Mutating a minibinder against a phenylacetic acid degradation protein

The target was a phenylacetic acid degradation protein from Alphaproteobacteria.

Target sequence: MTAEMLEQFNRDTFPQIGHMNLKVEHVDDDSIIISMRTADRHLRPGGTVSGPTMMELADAAMYMLLLAQIGPVALAVTTSLNINFLRKPVPGKMTAKGRLLKLGKALAVGEFGLFSEASDDPVAHVTATYSIPPKRDGA

Starting binder sequence: SQDRRDALQILGMFLERVEALAEELNGVISVSFTAEPDPDDPDGKKMRYTLDVTLVYRDEDGKIQVMPFPFTVIR

Folding the sequences together gives this model.
């Protein structure tokens, strides 16, 4: 799926995350870059981007990366996600950059760096596992 | 999906408290999130959402300290 197709599918299937206004900056055979702009609802009381917001961004990045490879599989779901928070994430543009480590029949594993505008160094590192539903036509 | 979002909202509040502590201690946080059917639900309708938060920091003596903060929500 192309970047535009991924954005459209995400808007149509998951309107509940529309507040993030996710943009697909790049997508190819095994990698993706997505971004969001933060708003007040995404911030901690101290004004940095919250951990839960970064987890949602990473989860969306993994989902879109999976769809880019195997097509529109709305029933694929996160089974686990690990995130290491490395640096303070400043508000503004947040970017998730990552790749598939494994694309199996039942499971996919990806790895991501999260970035804020303050630095080229990641603010978080993520690994994620998605389950892929068995035996659907063309999945 | 509403249950997962509600669980993340609750777990996010606990994570924010550990984030504040990590800032005070100049530490780092690692988080593991898992979602699975609740093995204790005989009807198989509830999900178990687990957030295992680990805070690592260096104390005043220079020794590495590791503090686990497990949180679980059933929905």
């Amino acid at each position: 799926m192309t970047a535009e197709m991924l954005e459209q599918f995400n808007r149509d299937t998951f309107p509940q995350i529309g507040h993030m206004n996710l943009k697909v900056e790049h997508v190819d055979d095994d990698s993706i870059i997505i971004s969001m702009r933060t708003a007040d609802r995404h911030l901690r009381p101290g004004g940095t981007v919250s951990g839960p917001t970064m987890m949602e961004l990473a989860d969306a990045a993994m989902y879109m990366l999976l769809l880019a490879q195997i097509g529109p599989v709305a029933l694929a779901v996160t089974t686990s996600l690990n995130i290491n928070f490395l640096r303070k994430p400043v508000p503004g543009k947040m970017t998730a950059k990552g790749r598939l480590l494994k694309l199996g029949k039942a499971l996919a594993v990806g790895e991501f760096g999260l970035f804020s505008e303050a630095s080229d160094d990641p603010v978080a590192h993520v690994t994620a596992t998605y389950s892929i539903p068995p035996k659907r036509d063309g999945a | 999906s509403q249950d997962r979002r509600d669980a993340l909202q609750i777990l996010g509040m606990f994570l924010e408290r550990v984030e504040a502590l990590a800032e005070e201690l100049n530490g780092v946080i690692s988080v593991s999130f898992t979602a699975e059917p609740d093995p204790d639900d005989p009807d198989g309708k509830k999900m178990r959402y687990t957030l295992d938060v680990t805070l690592v920091y260096r104390d005043e003596d220079g020794k590495i300290q590791v503090m686990p903060f497990p949180f679980t929500v059933i929905r």

Every structure and outcome here reflects how a prediction model saw the interface, and none was measured in a laboratory.

1. The first candidate combined E19Y, in the binder's first helix, with V31I, in its first strand. Predicted binding was weaker, so the starting design remained the incumbent. E19 had formed a salt bridge with target R44 and a hydrogen bond to the backbone of target G51, while V31 had nestled against target M55, I83 and F85. Larger side chains may have crowded either site, but the model could not place the mutant reliably, and neither mutation could be blamed alone.

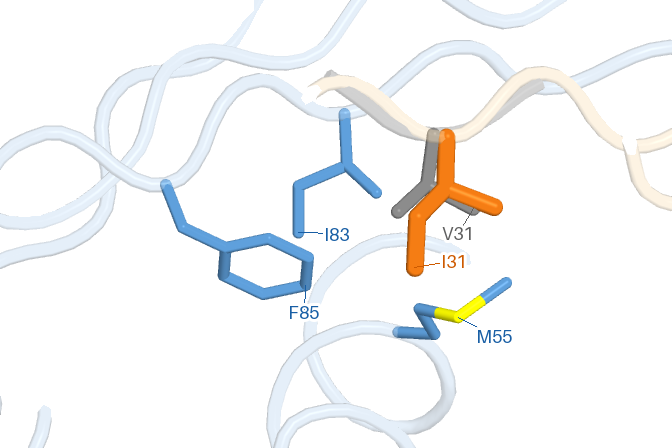
V31I is shown with the old side chain in gray, the new one in orange and target M55, I83 and F85 in blue. Dashes in these pictures mark polar contacts in a single prediction; the text goes by what most predictions agree on, which may be fewer bonds.

2. R5H in the helix and S32N in the first strand were together predicted to strengthen binding, and this candidate became the incumbent. R5 had leaned on target Q16 and hydrogen-bonded to its backbone; histidine kept the contact without the bond. S32 had hydrogen-bonded to target N82, whereas asparagine only grazed target L81 and N82. These sparser contacts did not explain the gain.

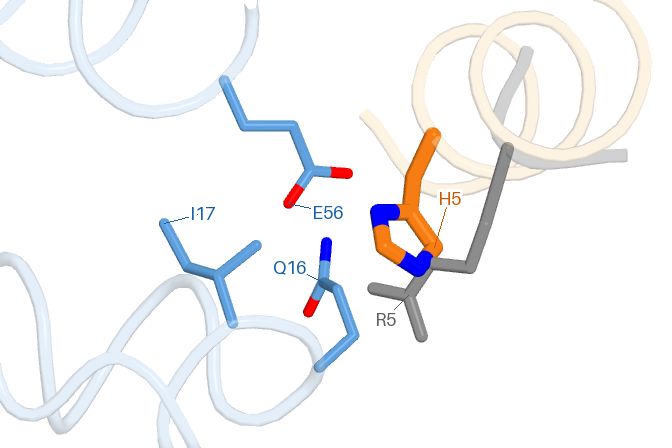
R5H is shown with target Q16, I17 and E56.

3. With the helix mutation E19D, the binder was less likely to bind, by the model, and the incumbent stayed. Glutamate had rested against target R44 while reaching the backbone of target G51. Aspartate, one methylene shorter, made a salt bridge with R44 but lost the G51 hydrogen bond. Contacts shifted elsewhere along the helix too, with binder L15 leaving G51. Negative charge alone was apparently insufficient here: reach seemed to matter.

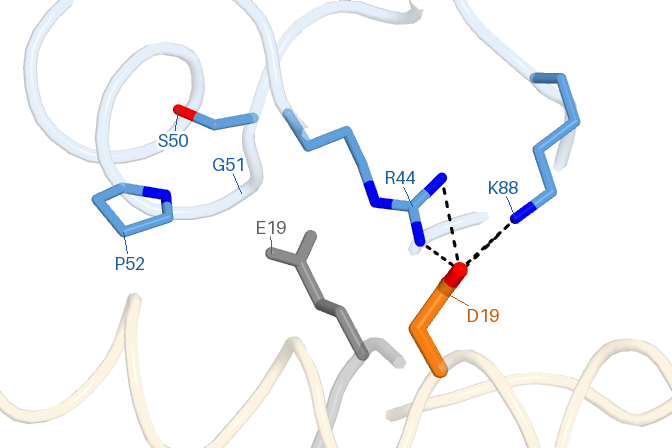
E19D appears beside target R44, G51 and P52.

4. N32I and F33H, neighbors in the first strand, left predicted binding about the same and were not kept. Isoleucine settled against target N82. Histidine exchanged the phenylalanine's side-chain contacts with target T78 and L81 for one with target M55, while the backbone hydrogen bond to L81 survived. Strands pair through their main chains, which may explain why this pair of side-chain changes was tolerated.

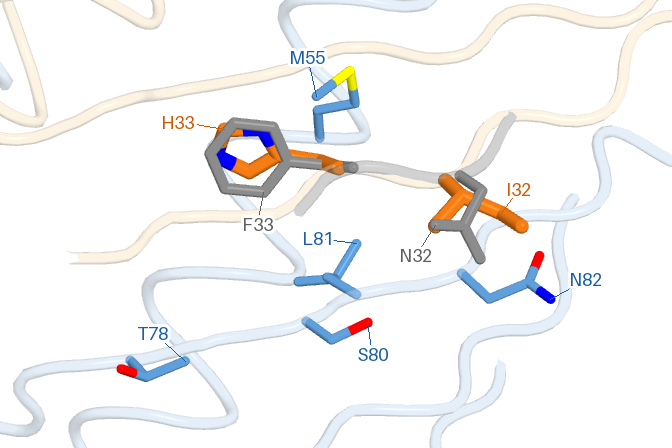
N32I and F33H are shown with target M55, T78, L81 and N82.

5. Next came E19L in the helix and N32R in the first strand. The pair was predicted to weaken binding and was dropped. A leucine side chain cannot make the hydrogen bond that E19 had made to target G51, and arginine added a long, positive side chain where N32 had only brushed the target. No dependable bound structure emerged, so both remained possible causes.

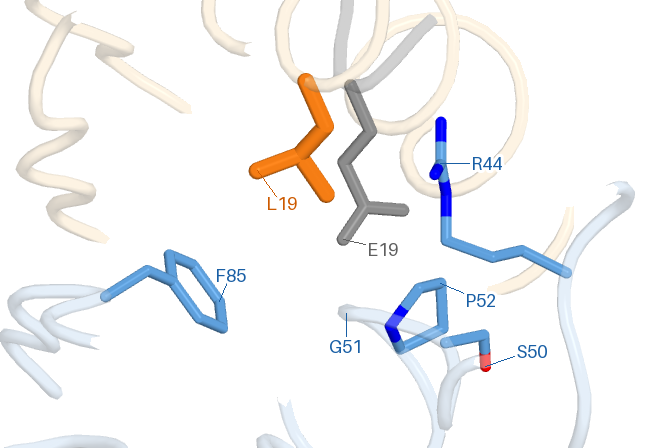
E19L is shown near target R44, G51 and F85.

6. E19K reversed the charge at the same helix position. Predicted binding was weaker, and the incumbent held. Lysine made only glancing contacts around target R44 and G51, without the glutamate's hydrogen bond. Binder E16 picked up a salt bridge with R44, which evidently did not compensate. A positive side chain that cannot accept a hydrogen bond seemed poorly suited to a site beside an arginine.

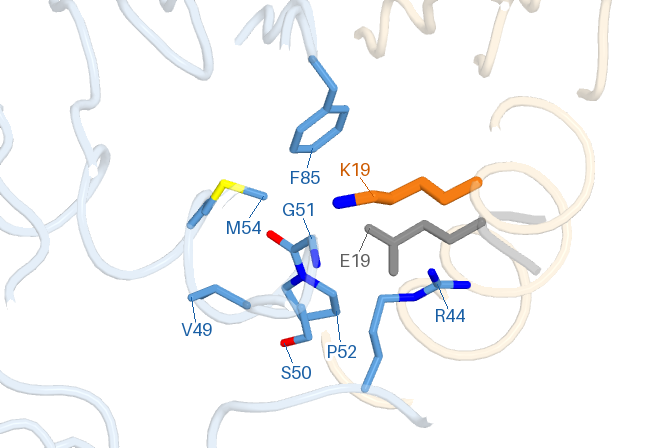
E19K appears among target R44, S50, G51 and F85.

7. L51P, in the binder's second strand, made predicted binding much weaker and was discarded. Leucine had touched target M55, and the proline mutant had no trustworthy placement on the target. Proline lacks the backbone NH used in strand pairing and restricts the chain's shape, so the damage may have extended to the binder's own sheet.

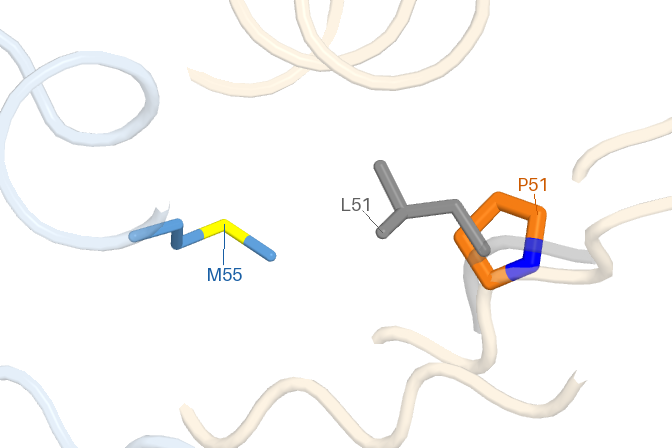
L51P is shown with target M55.

8. The helix mutations Q2E and E19L gave a candidate that the model found less likely to bind, leaving the incumbent in place. Q2 had scarcely reached target Q16, whereas E19 had engaged target R44 and G51. The new contacts could not be read with confidence. Leucine at position 19 had now accompanied a loss with two different partners, which cast suspicion on it without isolating it.

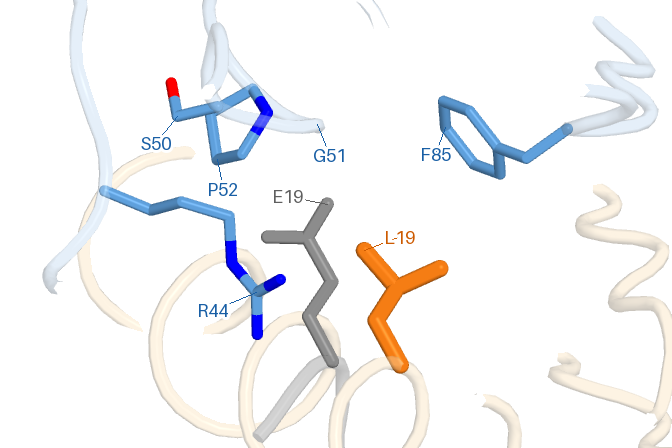
E19L is drawn beside target R44, S50 and G51.

9. E23K in the helix, paired with F33Y in the first strand, was predicted to weaken binding greatly, and neither was retained. E23 had formed a salt bridge with target R44, which lysine would be expected to repel. F33 had lain against target T78 and L81, where tyrosine's hydroxyl might lack room or a partner. The modelled complex was too uncertain to distinguish these explanations.

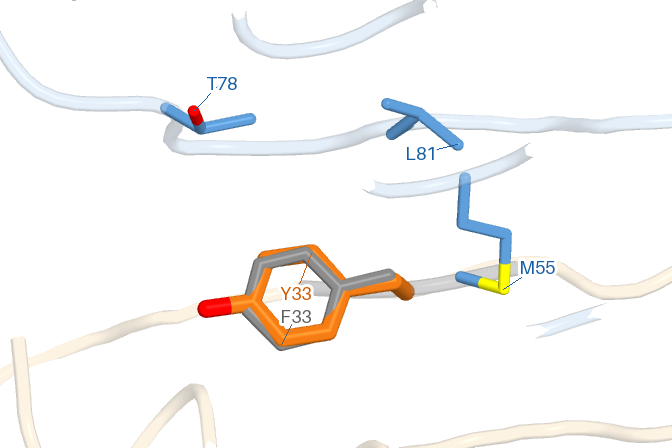
F33Y is shown with target M55, T78 and L81.

10. Predicted binding was weaker with E16D in the helix and I29S in the first strand, so the incumbent stood. Aspartate preserved the contact with target P52. Serine kept the main-chain hydrogen bond to target F85 but lost isoleucine's packing against that residue, and neighboring binder S30 lost its hydrogen bond to target N84. Uncovering the aromatic ring was a plausible cost, though the mutations were not tested separately.

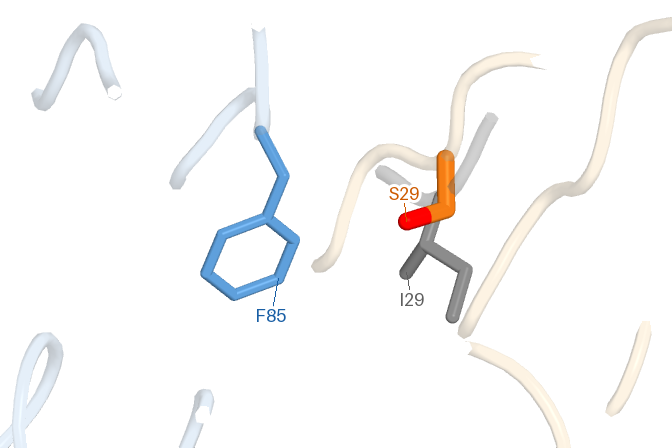
I29S appears next to target F85.

11. This candidate carried I29E in the first strand and L51K in the second. It was far less likely to bind, by the model, and was set aside. I29 had covered target F85 and L51 had met target M55, both nonpolar pairings. Charged groups are costly to remove from water, so either replacement could have disturbed the interface or the fold, but there was no reliable structure to check.

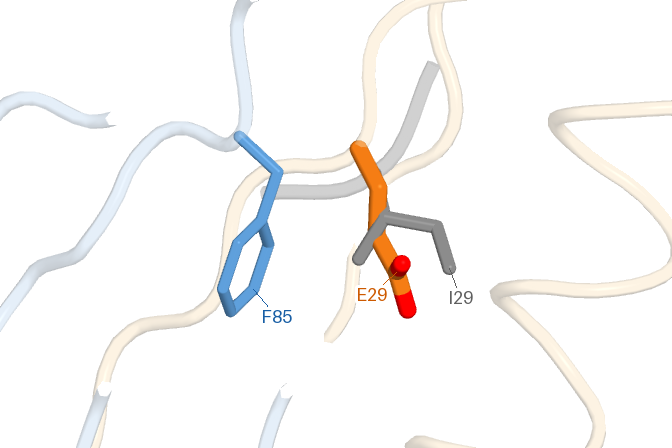
I29E is shown beside target F85.

12. F33I and T34N, both in the first strand, were predicted to weaken binding and were not carried forward. F33 had contacted target T78 and L81, and T34 had rested on target S80; the mutant's position was left unresolved. Since histidine had been tolerated at position 33, a flat ring may have fitted better than a branched side chain, although losing threonine, a good strand former, could also have mattered.

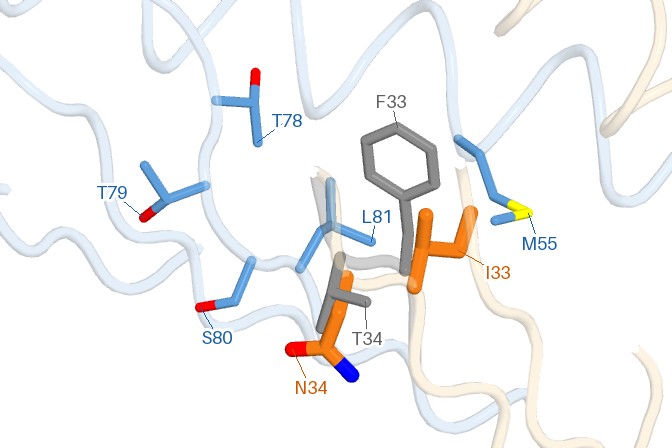
F33I and T34N are shown with target T78, S80 and L81.

13. R4F and H5E changed the beginning of the helix. Predicted binding was much stronger, and the candidate became the incumbent. R4 had made a salt bridge with target D59 and a hydrogen bond to target T78; phenylalanine instead lay among target M55, D59, T78 and L81. Binder S1 gained hydrogen bonds to D59 and T78 and a contact with target V77, while binder T34 and L51 lost their packing contacts. E5 met target I17 and E56, though close to the like charges of target E56 and D59. Burying the ring probably helped seat the N terminus, but this pair alone could not assign the credit.

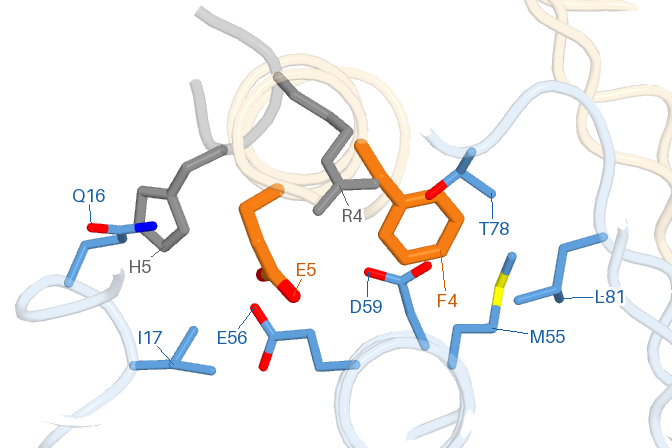
R4F and H5E appear with target I17, M55, E56, D59, T78 and L81.

14. F4L and L8F swapped two side chains a helical turn apart. The model judged the result far less likely to bind, and it was rejected. Leucine at position 4 merely skimmed target T78, and binder S1 lost contacts with target D59, V77 and T78. Position 8 moved from nonpolar target P52 and M55 to acidic E56 and D59. Composition was unchanged, so the ring's value appeared to depend on where it sat.

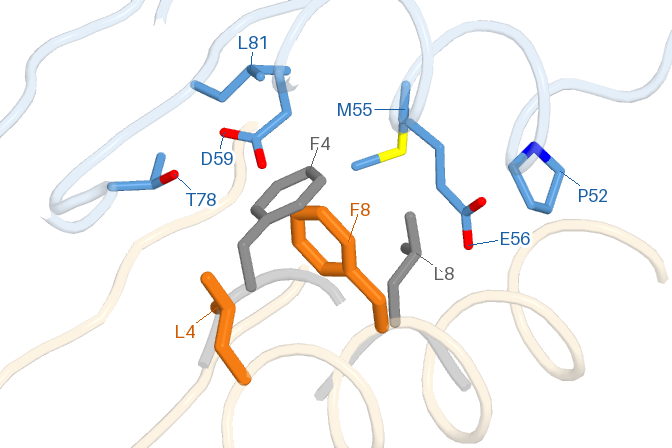
F4L and L8F are shown with target P52, M55, E56, D59 and T78.

15. With F4E in the helix and V56T in the second strand, predicted binding was much weaker, and the incumbent remained. Glutamate gave up the ring's packing and brought a negative charge near target D59, while binder S1 again lost contacts. Binder position 56 had no consistent contact with the target before or after. F4E was therefore the likelier cause, although V56T might have affected the fold.

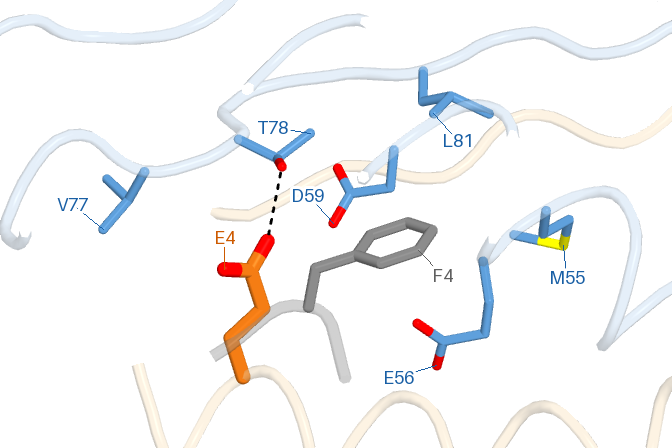
F4E is drawn among target M55, D59, T78 and L81.

16. Q2E and E19D, both in the helix, were predicted to weaken binding sharply and were dropped. In this incumbent Q2 had leaned on target F14 and hydrogen-bonded to target Q16; glutamate kept only a faint contact with Q16, and binder S1 loosened from target V77 and T78. Aspartate again made a salt bridge with target R44 but missed the hydrogen bond to target G51. Two conservative changes may thus have loosened separate anchors on one helix.

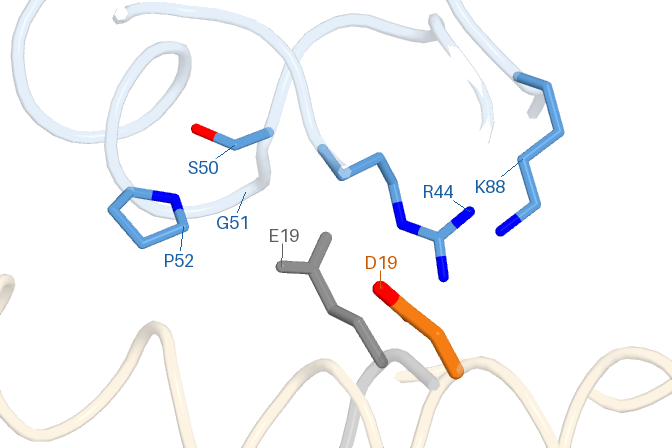
E19D is shown near target R44, S50 and G51.

17. The helix mutations E16I and A20D made little difference to predicted binding, so the incumbent was kept. Isoleucine maintained the contact with target P52 and added target S50. Aspartate formed a salt bridge with target R44, which alanine had hardly reached. Extra contacts need not bring a gain: binder E19 and E23 already lay by that arginine, and another acid perhaps had little to add.

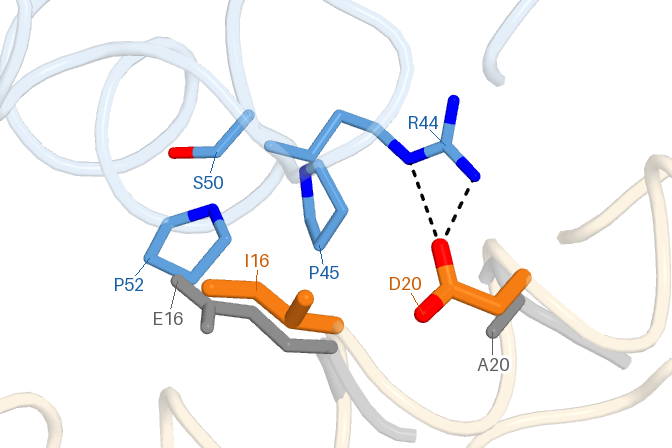
E16I and A20D appear with target R44, S50 and P52.

18. V31A, in the first strand, made the binder more likely to bind, by the model, and gave a new incumbent. Alanine retained the backbone pairing with target I83 but surrendered valine's packing against target M55, I83 and F85 and a hydrogen bond to target N82. Meanwhile binder L15 reached F85, binder S30 settled on target N84, and binder S1 added a hydrogen bond to target T78. The smaller side chain may have let its surroundings fit more closely.

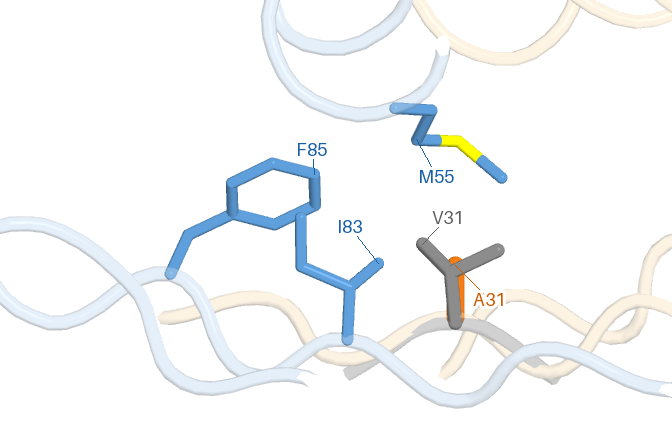
V31A is shown with target M55, I83 and F85.

19. E5H in the helix and A31V in the first strand restored two earlier residues. Predicted binding was essentially unchanged, and the incumbent stayed. Histidine removed the like-charge pairing, hydrogen-bonded to target E56 and added contacts with target F14 and Q16. Valine regained target M55 and I83 as binder L15 left target F85, so a gain and a loss may have cancelled. This candidate also differed from candidate 2 only by R4F, which pointed to phenylalanine as the source of the large gain in candidate 13.

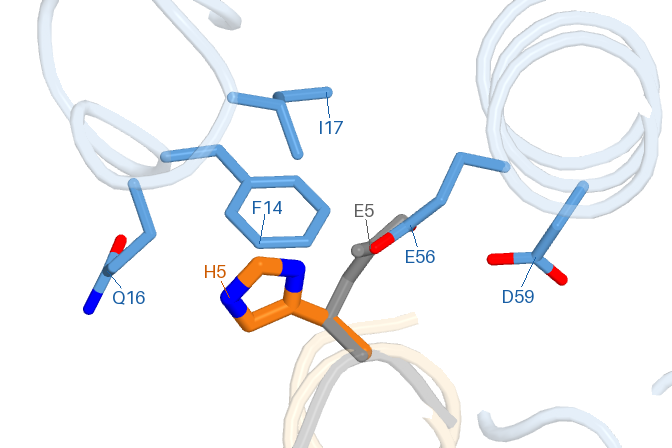
E5H appears beside target F14, Q16, I17 and E56.

The best design was candidate 18, carrying R4F, R5E, V31A and S32N relative to the start. Its predicted binding was much stronger than the starting design's, and its interface was modelled with confidence.

Final binder sequence: SQDFEDALQILGMFLERVEALAEELNGVISANFTAEPDPDDPDGKKMRYTLDVTLVYRDEDGKIQVMPFPFTVIR

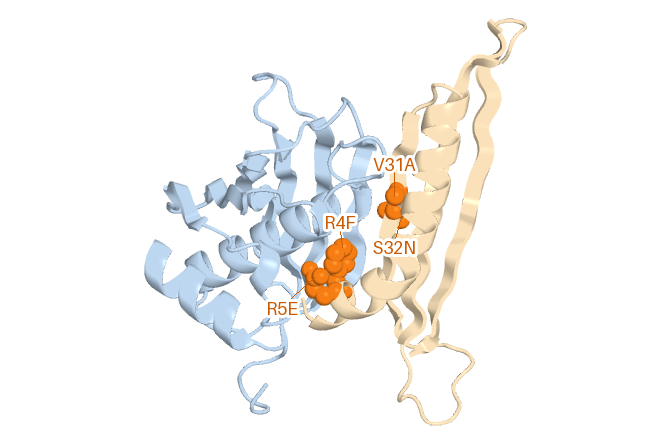
The whole final complex shows the target in pale blue, the binder in pale orange and the side chains that differ from the start as orange spheres.

The predictions favored a binder that laid a strand along the target's sheet and a helix beside it. Binder positions 29, 31, 33 and 35 paired through the backbone with target F85, I83, L81 and T79, respectively. The preferred side chains were a hydrophobic one at 29 to cover F85, a small one at 31, and phenylalanine at 33, where histidine also seemed acceptable.

On the helix, the model favored phenylalanine at position 4 against target M55, D59, T78 and L81, with binder S1 hydrogen-bonded nearby. It preferred glutamate at 19, long enough to reach both target R44 and the G51 backbone. Leucines at 8 and 15 and glutamate at 23 supplied further nonpolar contact and a salt bridge, though none was tested alone. Binder positions 5, 16, 20 and 32 appeared more permissive.

The predictions argued against shortening binder E19 or removing its negative charge, replacing the ring at 4 with leucine or an acid, making position 29 polar, and putting proline, or probably a charge, at position 51 in the binder's sheet.